# Fitting a nanobody to ribosomal protein uL23

How does a small antibody hold a surface where charged and greasy side chains sit side by side? That was the problem posed by this site on large ribosomal subunit protein uL23 from Endomicrobium trichonymphae. Charged groups give up water reluctantly unless offered a partner, while nonpolar ones need a close fit. All structures and outcomes here were computed, and none was measured experimentally.

Target sequence: MDIRNIIKRPIVTEKAVLMKEKSNKYTFVVDKSANKFQIKYAVETLFNVKVKSVHTSNCVGKSLKVGRYAAGYRSDWKKAIVKLGKGQEIQLADKV

Starting nanobody: QVQLQESGGGLVQPGGSLRLSCTASESINRFFLMGWYRQISGKERELVARIIRASGKTDYSDSVKGRFTITRDNTKNTVYLQMNSLKRGDTAVYYCNADGFRYYEKEDIWGQGTQVTVSS

Folding the sequences together gives this model.
């Protein structure tokens, strides 16, 4: 629903940068409840690009667990890999 | 950290106009989404208007469509909210918001708010 909260931040690991350079794929942390359709819509709308595909993964957060109750310093998170159409790019904030 | 400074609030009669300004302490180029929210006393903060950097597309809440206009001026690092045909129901604290990325972290910045009071 709220497009502002769907895309949380880019992931810029060495692997993610290679996927961008070789396959025009951008990797984001996204809202855990967001589906592929919502993610596609958010990326296309916010960045004015055409999205060819979206793949998502549920990732385990880094947490300290005590018994069955999670008291972690990070929660689980969702990753999206977004492939753009040819000649499309997202101008993210550069390094400062 | 970037700071947002709102101005232009005040007292106005029904049917009147005000222009709110939100000026950032740094360039706003990295903010892919900027907007205005308001908090009517006793209610949750709600979207008023927002503007998307990449396309210039604007969204308005139904209660302000046709009366309010958001614009963005990157050369002045400022976002404006032109408010026309003001109603008593527009009385609220108005907040500027900016969303972007810095150092690969989400940057979700809010101003301190400016009071708009519509009263006869």
């Amino acid at each position: 629903m709220d497009i502002r909260n769907i895309i949380k931040r880019p992931i810029v690991t060495e692997k993610a940068v290679l996927m961008k350079e070789k396959s025009n794929k951008y990797t984001f942390v996204v809202d855990k409840s967001a589906n592929k359709f919502q993610i596609k819509y958010a990326v296309e709308t916010l960045f004015n690009v055409k999205v060819k595909s979206v793949h998502t993964s549920n990732c385990v957060g880094k947490s300290l667990k005590v018994g069955r109750y999670a008291a972690g310093y990070r929660s689980d998170w969702k990753k999206a890999i977004v492939k753009l159409g040819k000649g499309q790019e997202i101008q993210l904030a550069d390094k400062v | 950290q970037v700071q947002l400074q709102e101005s232009g609030g005040g007292l106005v009669q029904p049917g009147g106009s005000l222009r709110l300004s939100c000026t950032a302490s740094e360039s706003i180029n990295r903010f892919f989404l900027m907007g205005w929210y308001r908090q009517i006393s006793g209610k949750e903060r709600e979207l008023v208007a927002r503007i998307i950097r990449a396309s210039g597309k604007t969204d308005y809440s139904d209660s302000v469509k046709g009366r309010f206009t958001i614009t963005r001026d990157n050369t002045k690092n400022t976002v404006y909210l032109q408010m026309n045909s003001l109603k008593r129901g527009d009385t609220a604290v108005y907040y500027c918001n900016a969303d972007g990325f810095r150092y690969y972290e989400k940057e979700d910045i809010w101003g301190q708010g400016t009071q708009v009071t519509v009263s006869s």

Residues are numbered sequentially along each chain, without an antibody numbering scheme. In the starting model, the binder's CDR1 and CDR2 covered the target's helical Leu46 and Phe47, while CDR3 met its Arg4 and the strand from Lys8 to Pro10. Each step mutated the best design so far, called the parent sequence.

## Step 1: Ile52→Leu

Ile52→Leu came out as probably looser than the parent sequence, and was dropped. In CDR2, the isoleucine had rested against the target's Thr45 and Leu46, whereas the leucine variant could not be placed reliably. The two residues are isomers, so the position of the branch presumably mattered to the fit against this helix.

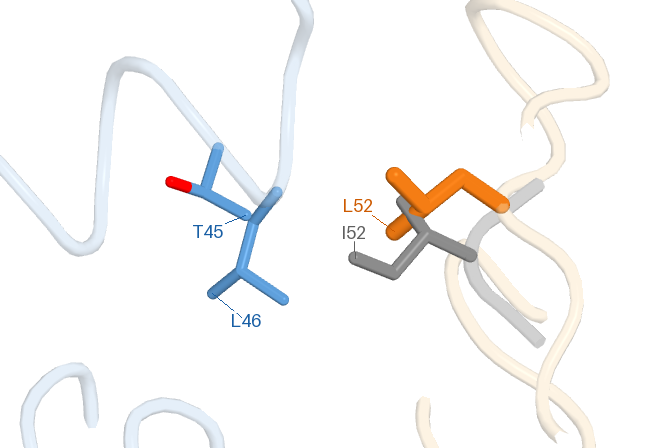
Ile52→Leu beside the target's Thr45 and Leu46, with the old side chain gray, the new one orange and target residues blue. Here and below, any dashes link polar atoms that lie close in one sampled model; the description keeps to bonds found in a majority of the models.

## Step 2: Lys57→Arg/Lys106→Arg

With Lys57→Arg/Lys106→Arg in place, the target was predicted to be engaged better, and both mutations were carried forward. In CDR2, Arg57 made a hydrogen bond to the target's Tyr41, where lysine had found no stable partner. In CDR3, Lys106 had bonded to the backbone of the target's Arg4 and lain against Lys8. Arg106 bonded to the backbones of Arg4, Ile7 and Lys8, despite the nearby positive charge of Arg4. A guanidinium group is well suited to bridging carbonyls, but this step could not apportion the credit.

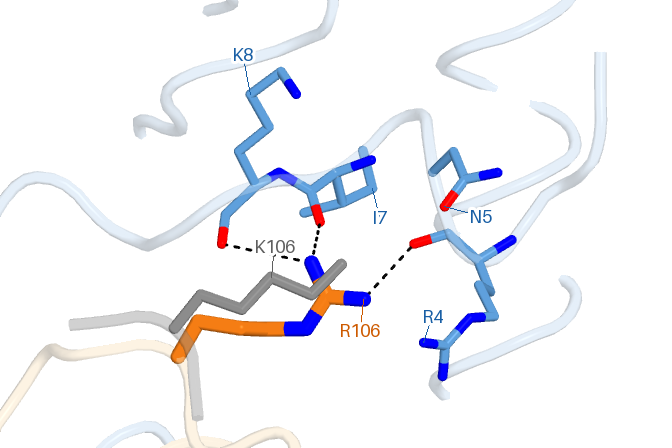
Lys106→Arg with the target's Arg4, Asn5, Ile7 and Lys8.

## Step 3: Phe101→Val/Tyr104→Phe

The variant Phe101→Val/Tyr104→Phe showed a large loss in computed affinity and was discarded. In CDR3, Phe101 had nestled among the target's Lys8, Arg9, Pro10, Phe47 and Leu92, and Tyr104 had covered its Pro10 and Val12. No dependable binding mode remained. Valine could hardly span what the ring had, although the two mutations were not separated here.

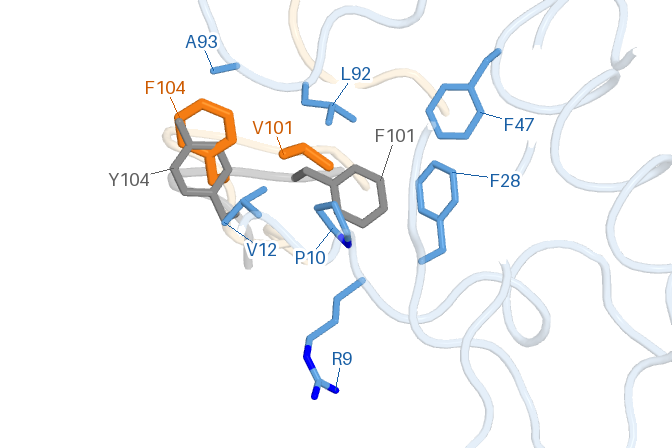
Phe101→Val/Tyr104→Phe near the target's Arg9, Pro10, Val12, Phe47 and Leu92.

## Step 4: Tyr104→Gly

The Tyr104→Gly mutation boosted predicted affinity and joined the parent sequence. Glycine only grazed the target's Arg9, Pro10 and Val12, giving up the tyrosine's packing. The hydrogen bonds from binder Arg57 to target Tyr41 and from binder Arg106 to the target's Lys8 backbone also disappeared. The contacts did not explain the gain; perhaps glycine let CDR3 adopt a more comfortable conformation.

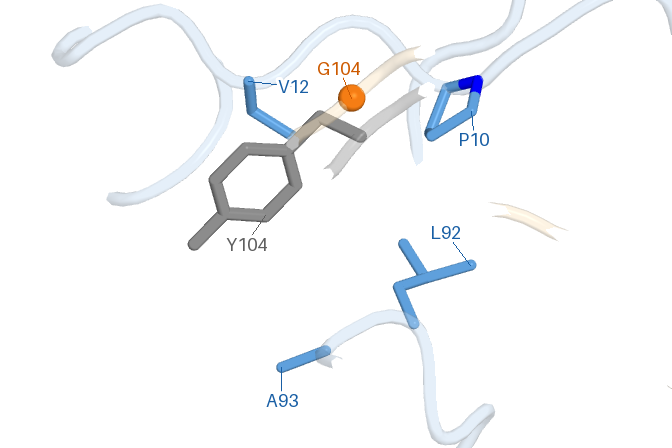
Tyr104→Gly with the target's Pro10, Val12, Leu92 and Ala93.

## Step 5: Asp99→His

Asp99→His rendered the binder much less sticky in the model, and was rejected. The CDR3 aspartate had formed a salt bridge with the target's Arg4, which histidine merely leaned on. The binder's Tyr37 gained packing against Arg4, but its Asp108 lost a salt bridge to that residue too. Packing was apparently a poor substitute for charge compensation.

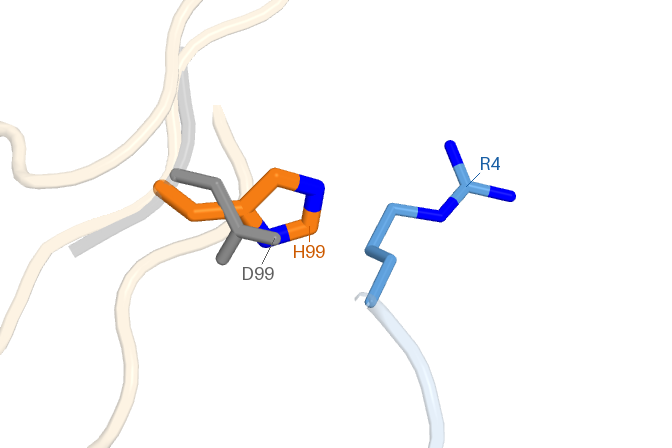
Asp99→His beside the target's Arg4.

## Step 6: Asp108→Pro

The sequence containing Asp108→Pro was predicted to bind far more loosely, so the parent sequence stood. This mutation removed the other CDR3 carboxylate paired with the target's Arg4, and left the complex poorly defined. Proline also restricts the backbone, so lost charge and a distorted loop were both plausible causes.

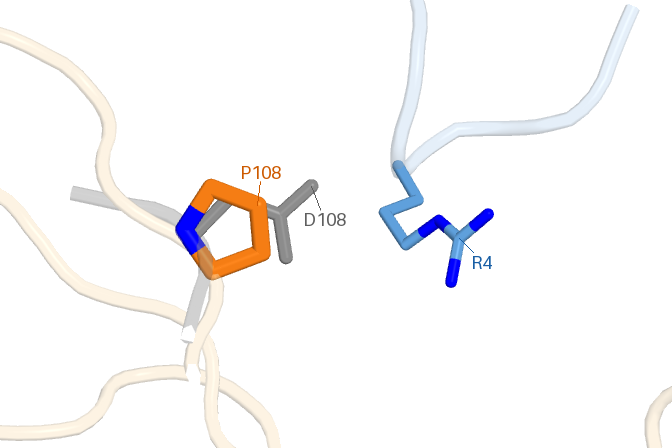
Asp108→Pro beside the target's Arg4.

## Step 7: Ile52→His

Ile52→His was flagged as probably much looser than the parent sequence and was set aside. Isoleucine had been touching the target's Leu46, and with histidine no convincing arrangement emerged. A flat, polar ring seemed to suit this nonpolar contact even less than leucine had, again suggesting a need for isoleucine's particular shape.

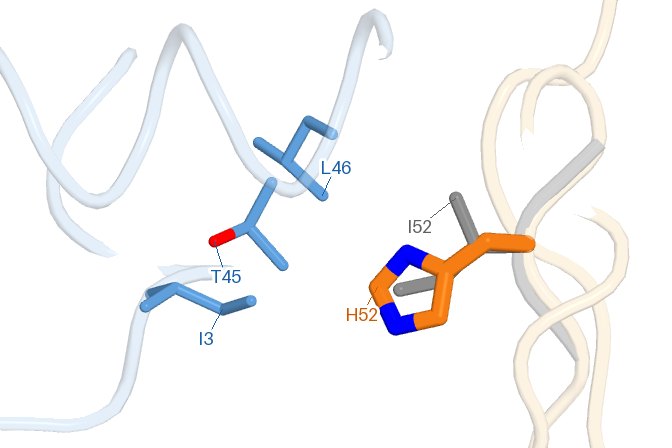
Ile52→His, laid onto the earlier design's pose, with the target's Ile3, Thr45 and Leu46.

## Step 8: Phe32→Tyr

With Phe32→Tyr, the modelled binder engaged the target less well, and phenylalanine was retained. Either ring in CDR1 lay against the target's Leu46 and Phe47, but in the variant, binder Arg106 lost its hydrogen bond to the target's Ile7 backbone. The added hydroxyl may have been awkward to accommodate beside this hydrophobic patch.

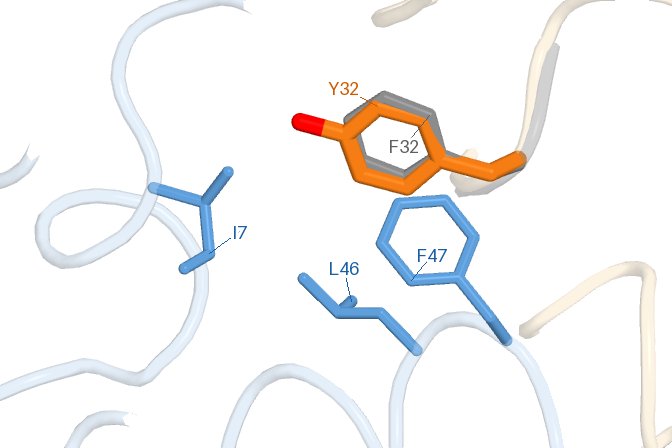
Phe32→Tyr with the target's Ile7, Leu46 and Phe47.

## Step 9: Phe32→Tyr/Arg106→Gln

Phe32→Tyr/Arg106→Gln brought a steep fall in predicted affinity and was not kept. Phe32 had covered the target's Leu46 and Phe47, and Arg106 had bonded to the backbone of its Arg4 and Ile7; the variant had no trustworthy placement. Since Tyr32 alone had cost less, the shorter, neutral glutamine probably added to the damage.

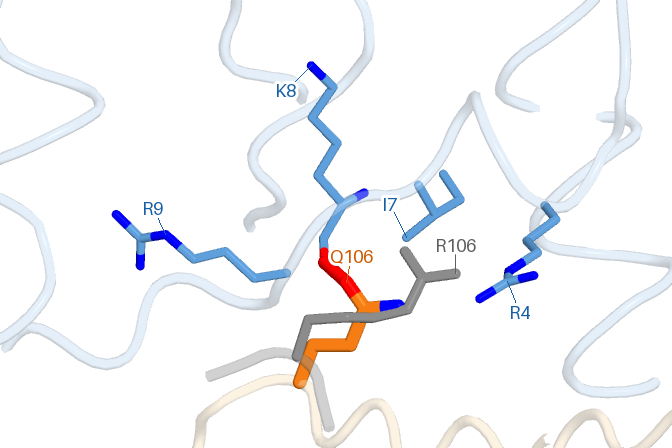
Arg106→Gln with the target's Arg4, Ile7, Lys8 and Arg9.

## Step 10: Phe101→Thr/Arg106→Tyr

The Phe101→Thr/Arg106→Tyr mutations severely compromised computed affinity, and both were discarded. They removed the ring lying on the target's Lys8, Arg9, Pro10 and Phe47 along with the guanidinium that bonded to its Arg4 and Ile7 backbone. The binder's position became uncertain, and either loss could have been responsible.

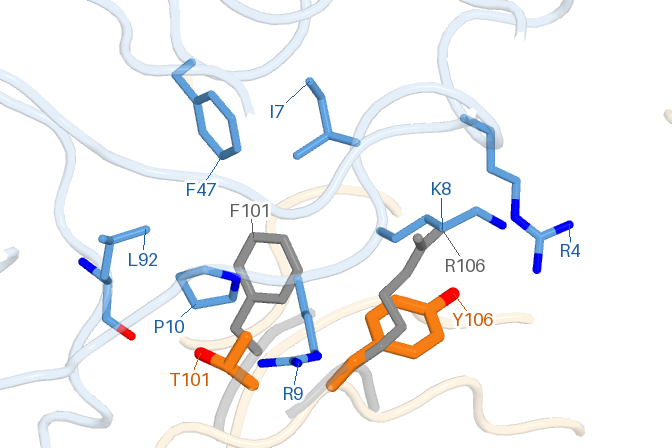
Phe101→Thr/Arg106→Tyr, superimposed on the earlier design's pose, near the target's Arg4, Ile7, Arg9, Pro10 and Phe47.

## Step 11: Ala54→Lys

Ala54→Lys was predicted to make the binder far less sticky, so alanine stayed. Its methyl group in CDR2 had sat against the target's Phe47 and Asn48, while the lysine variant yielded no credible complex. A long, charged side chain probably had neither room nor a partner there.

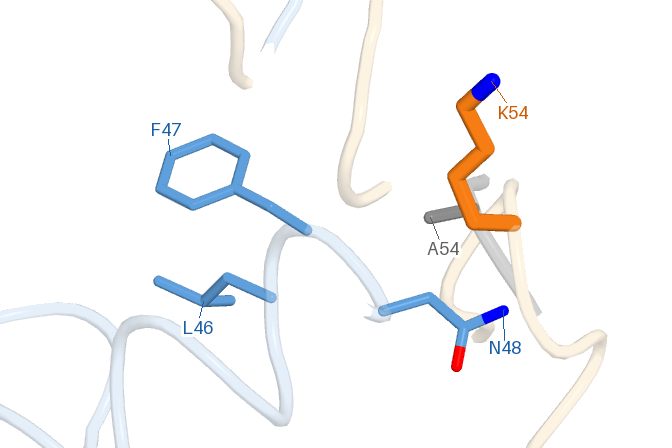
Ala54→Lys with the target's Leu46, Phe47 and Asn48.

## Step 12: Phe101→Tyr

The sequence carrying Phe101→Tyr bound more loosely in the prediction and was dropped. Tyrosine still lay on the target's Arg9, Pro10 and Phe47, lost the packing against Lys8, and added a hydrogen bond to the Ile7 backbone. The binder's Arg57 and Arg106 even recovered their bonds to the target's Tyr41 and Lys8. These contacts did not account for the loss, though stripping water from the hydroxyl may have cost more than its bond returned.

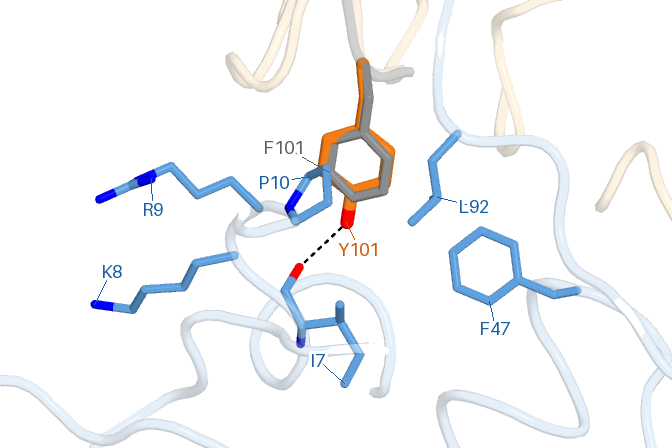
Phe101→Tyr among the target's Ile7, Lys8, Arg9, Pro10, Phe47 and Leu92.

## Step 13: Met34→Ile/Arg53→Ala

Met34→Ile/Arg53→Ala emerged as probably tighter, giving a new parent sequence. Position 34 in CDR1 made no lasting target contact with either residue, and in CDR2 alanine lost the arginine's glancing touch on the target's Gln91. Elsewhere, binder Leu33 gained packing on target Leu46, and binder Arg106 regained its bond to the target's Lys8 backbone. The benefit looked indirect, perhaps a resettling of the loops, and could not be assigned to either mutation.

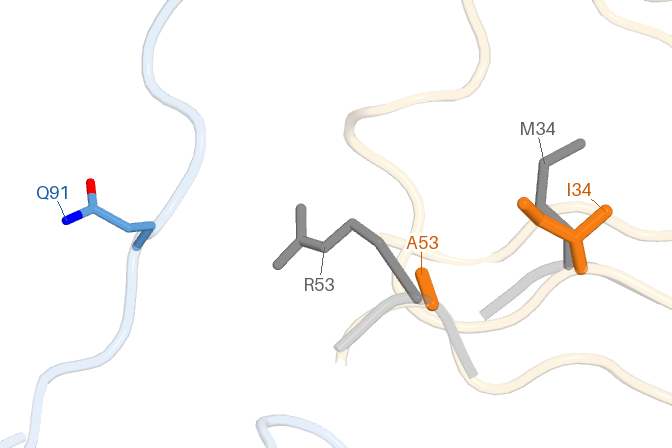
Met34→Ile/Arg53→Ala, shown with the target's Gln91.

## Step 14: Phe101→Thr

With Phe101→Thr alone, the target was predicted to be held far less well, and the mutation was rejected. The ring had spanned the target's Ile7 through Pro10 as well as Phe47; threonine left no well-defined complex. This suggested that a broad aromatic surface was needed here, consistent with the paired mutations of steps 3 and 10.

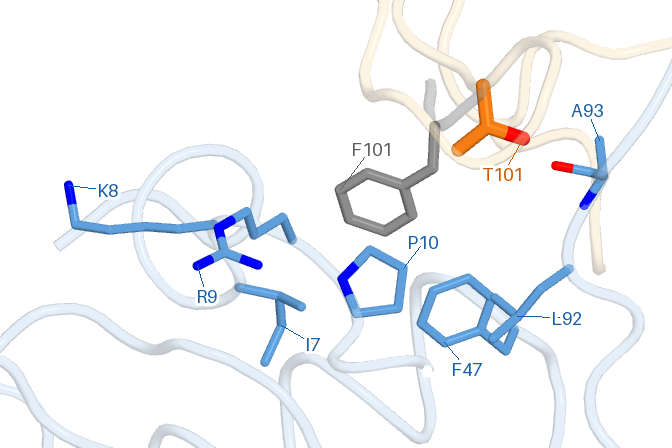
Phe101→Thr, laid onto the earlier design's pose, near the target's Ile7 to Pro10, Phe47 and Leu92.

## Step 15: Asn97→Gln

The Asn97→Gln variant gave a gain in computed affinity and became the parent sequence. At the base of CDR3, asparagine had hydrogen-bonded to the target's Arg4, which glutamine scarcely brushed. Meanwhile, binder Asp99 added packing against Arg4, and binder Phe101 exchanged its contact with the target's Lys8 for one with Leu92. Better seating of these neighbors may have outweighed the lost bond.

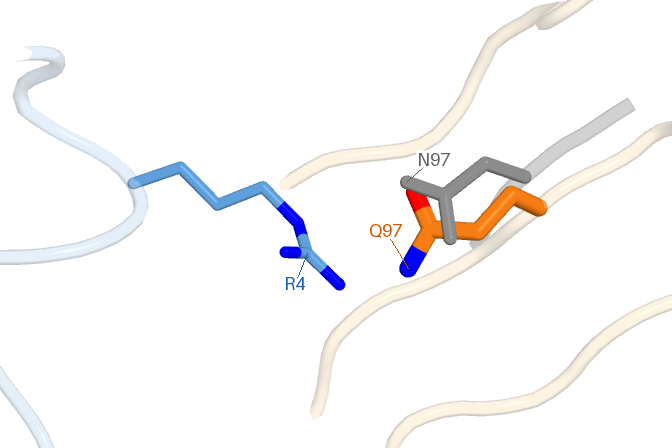
Asn97→Gln beside the target's Arg4.

## Step 16: Arg106→Leu

The Arg106→Leu mutation sharply reduced predicted affinity and was not adopted. Arginine had bonded to the backbone of the target's Arg4, Ile7 and Lys8, which a leucine side chain cannot do, and the variant could not be positioned with confidence. Those bonds appeared to be worth more than any relief from repulsion by the target's Arg4.

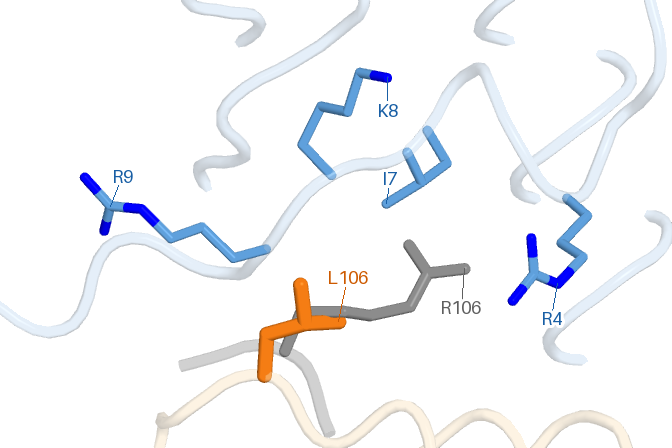
Arg106→Leu, superimposed on the earlier design's pose, with the target's Arg4, Ile7, Lys8 and Arg9.

## The resulting design and what the target wants

The best design came from step 15 and carried Met34→Ile/Arg53→Ala/Lys57→Arg/Asn97→Gln/Tyr104→Gly/Lys106→Arg. It was predicted to bind far better than the starting nanobody, with a confidently modelled interface.

Final sequence: QVQLQESGGGLVQPGGSLRLSCTASESINRFFLIGWYRQISGKERELVARIIAASGRTDYSDSVKGRFTITRDNTKNTVYLQMNSLKRGDTAVYYCQADGFRYGEREDIWGQGTQVTVSS

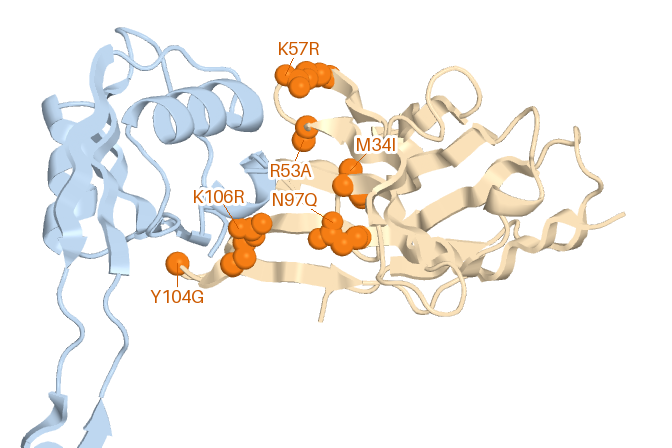
The whole final complex, with the target pale blue, the binder pale orange and side chains that differ from the start as orange spheres.

The predictions favored carboxylates at binder positions 99 and 108 to pair with the target's Arg4, and arginine at 106 to reach the backbone of its Arg4, Ile7 and Lys8. The binder's Arg50 also kept a salt bridge with the target's Asp2, though it was never varied.

For the nonpolar surface, they favored phenylalanine at binder position 101, over the target's Arg9, Pro10, Phe47 and Leu92. Around the target's Thr45 to Asn48, they preferred the binder's Phe32, Ile52 and small Ala54. Glycine at binder position 104 and glutamine at 97 were favored despite making little direct contact.

The changes to avoid, by these predictions, were removing either carboxylate or Arg106, shrinking Phe101, adding a hydroxyl to either phenylalanine, reshaping Ile52, and putting a long, charged residue at 54.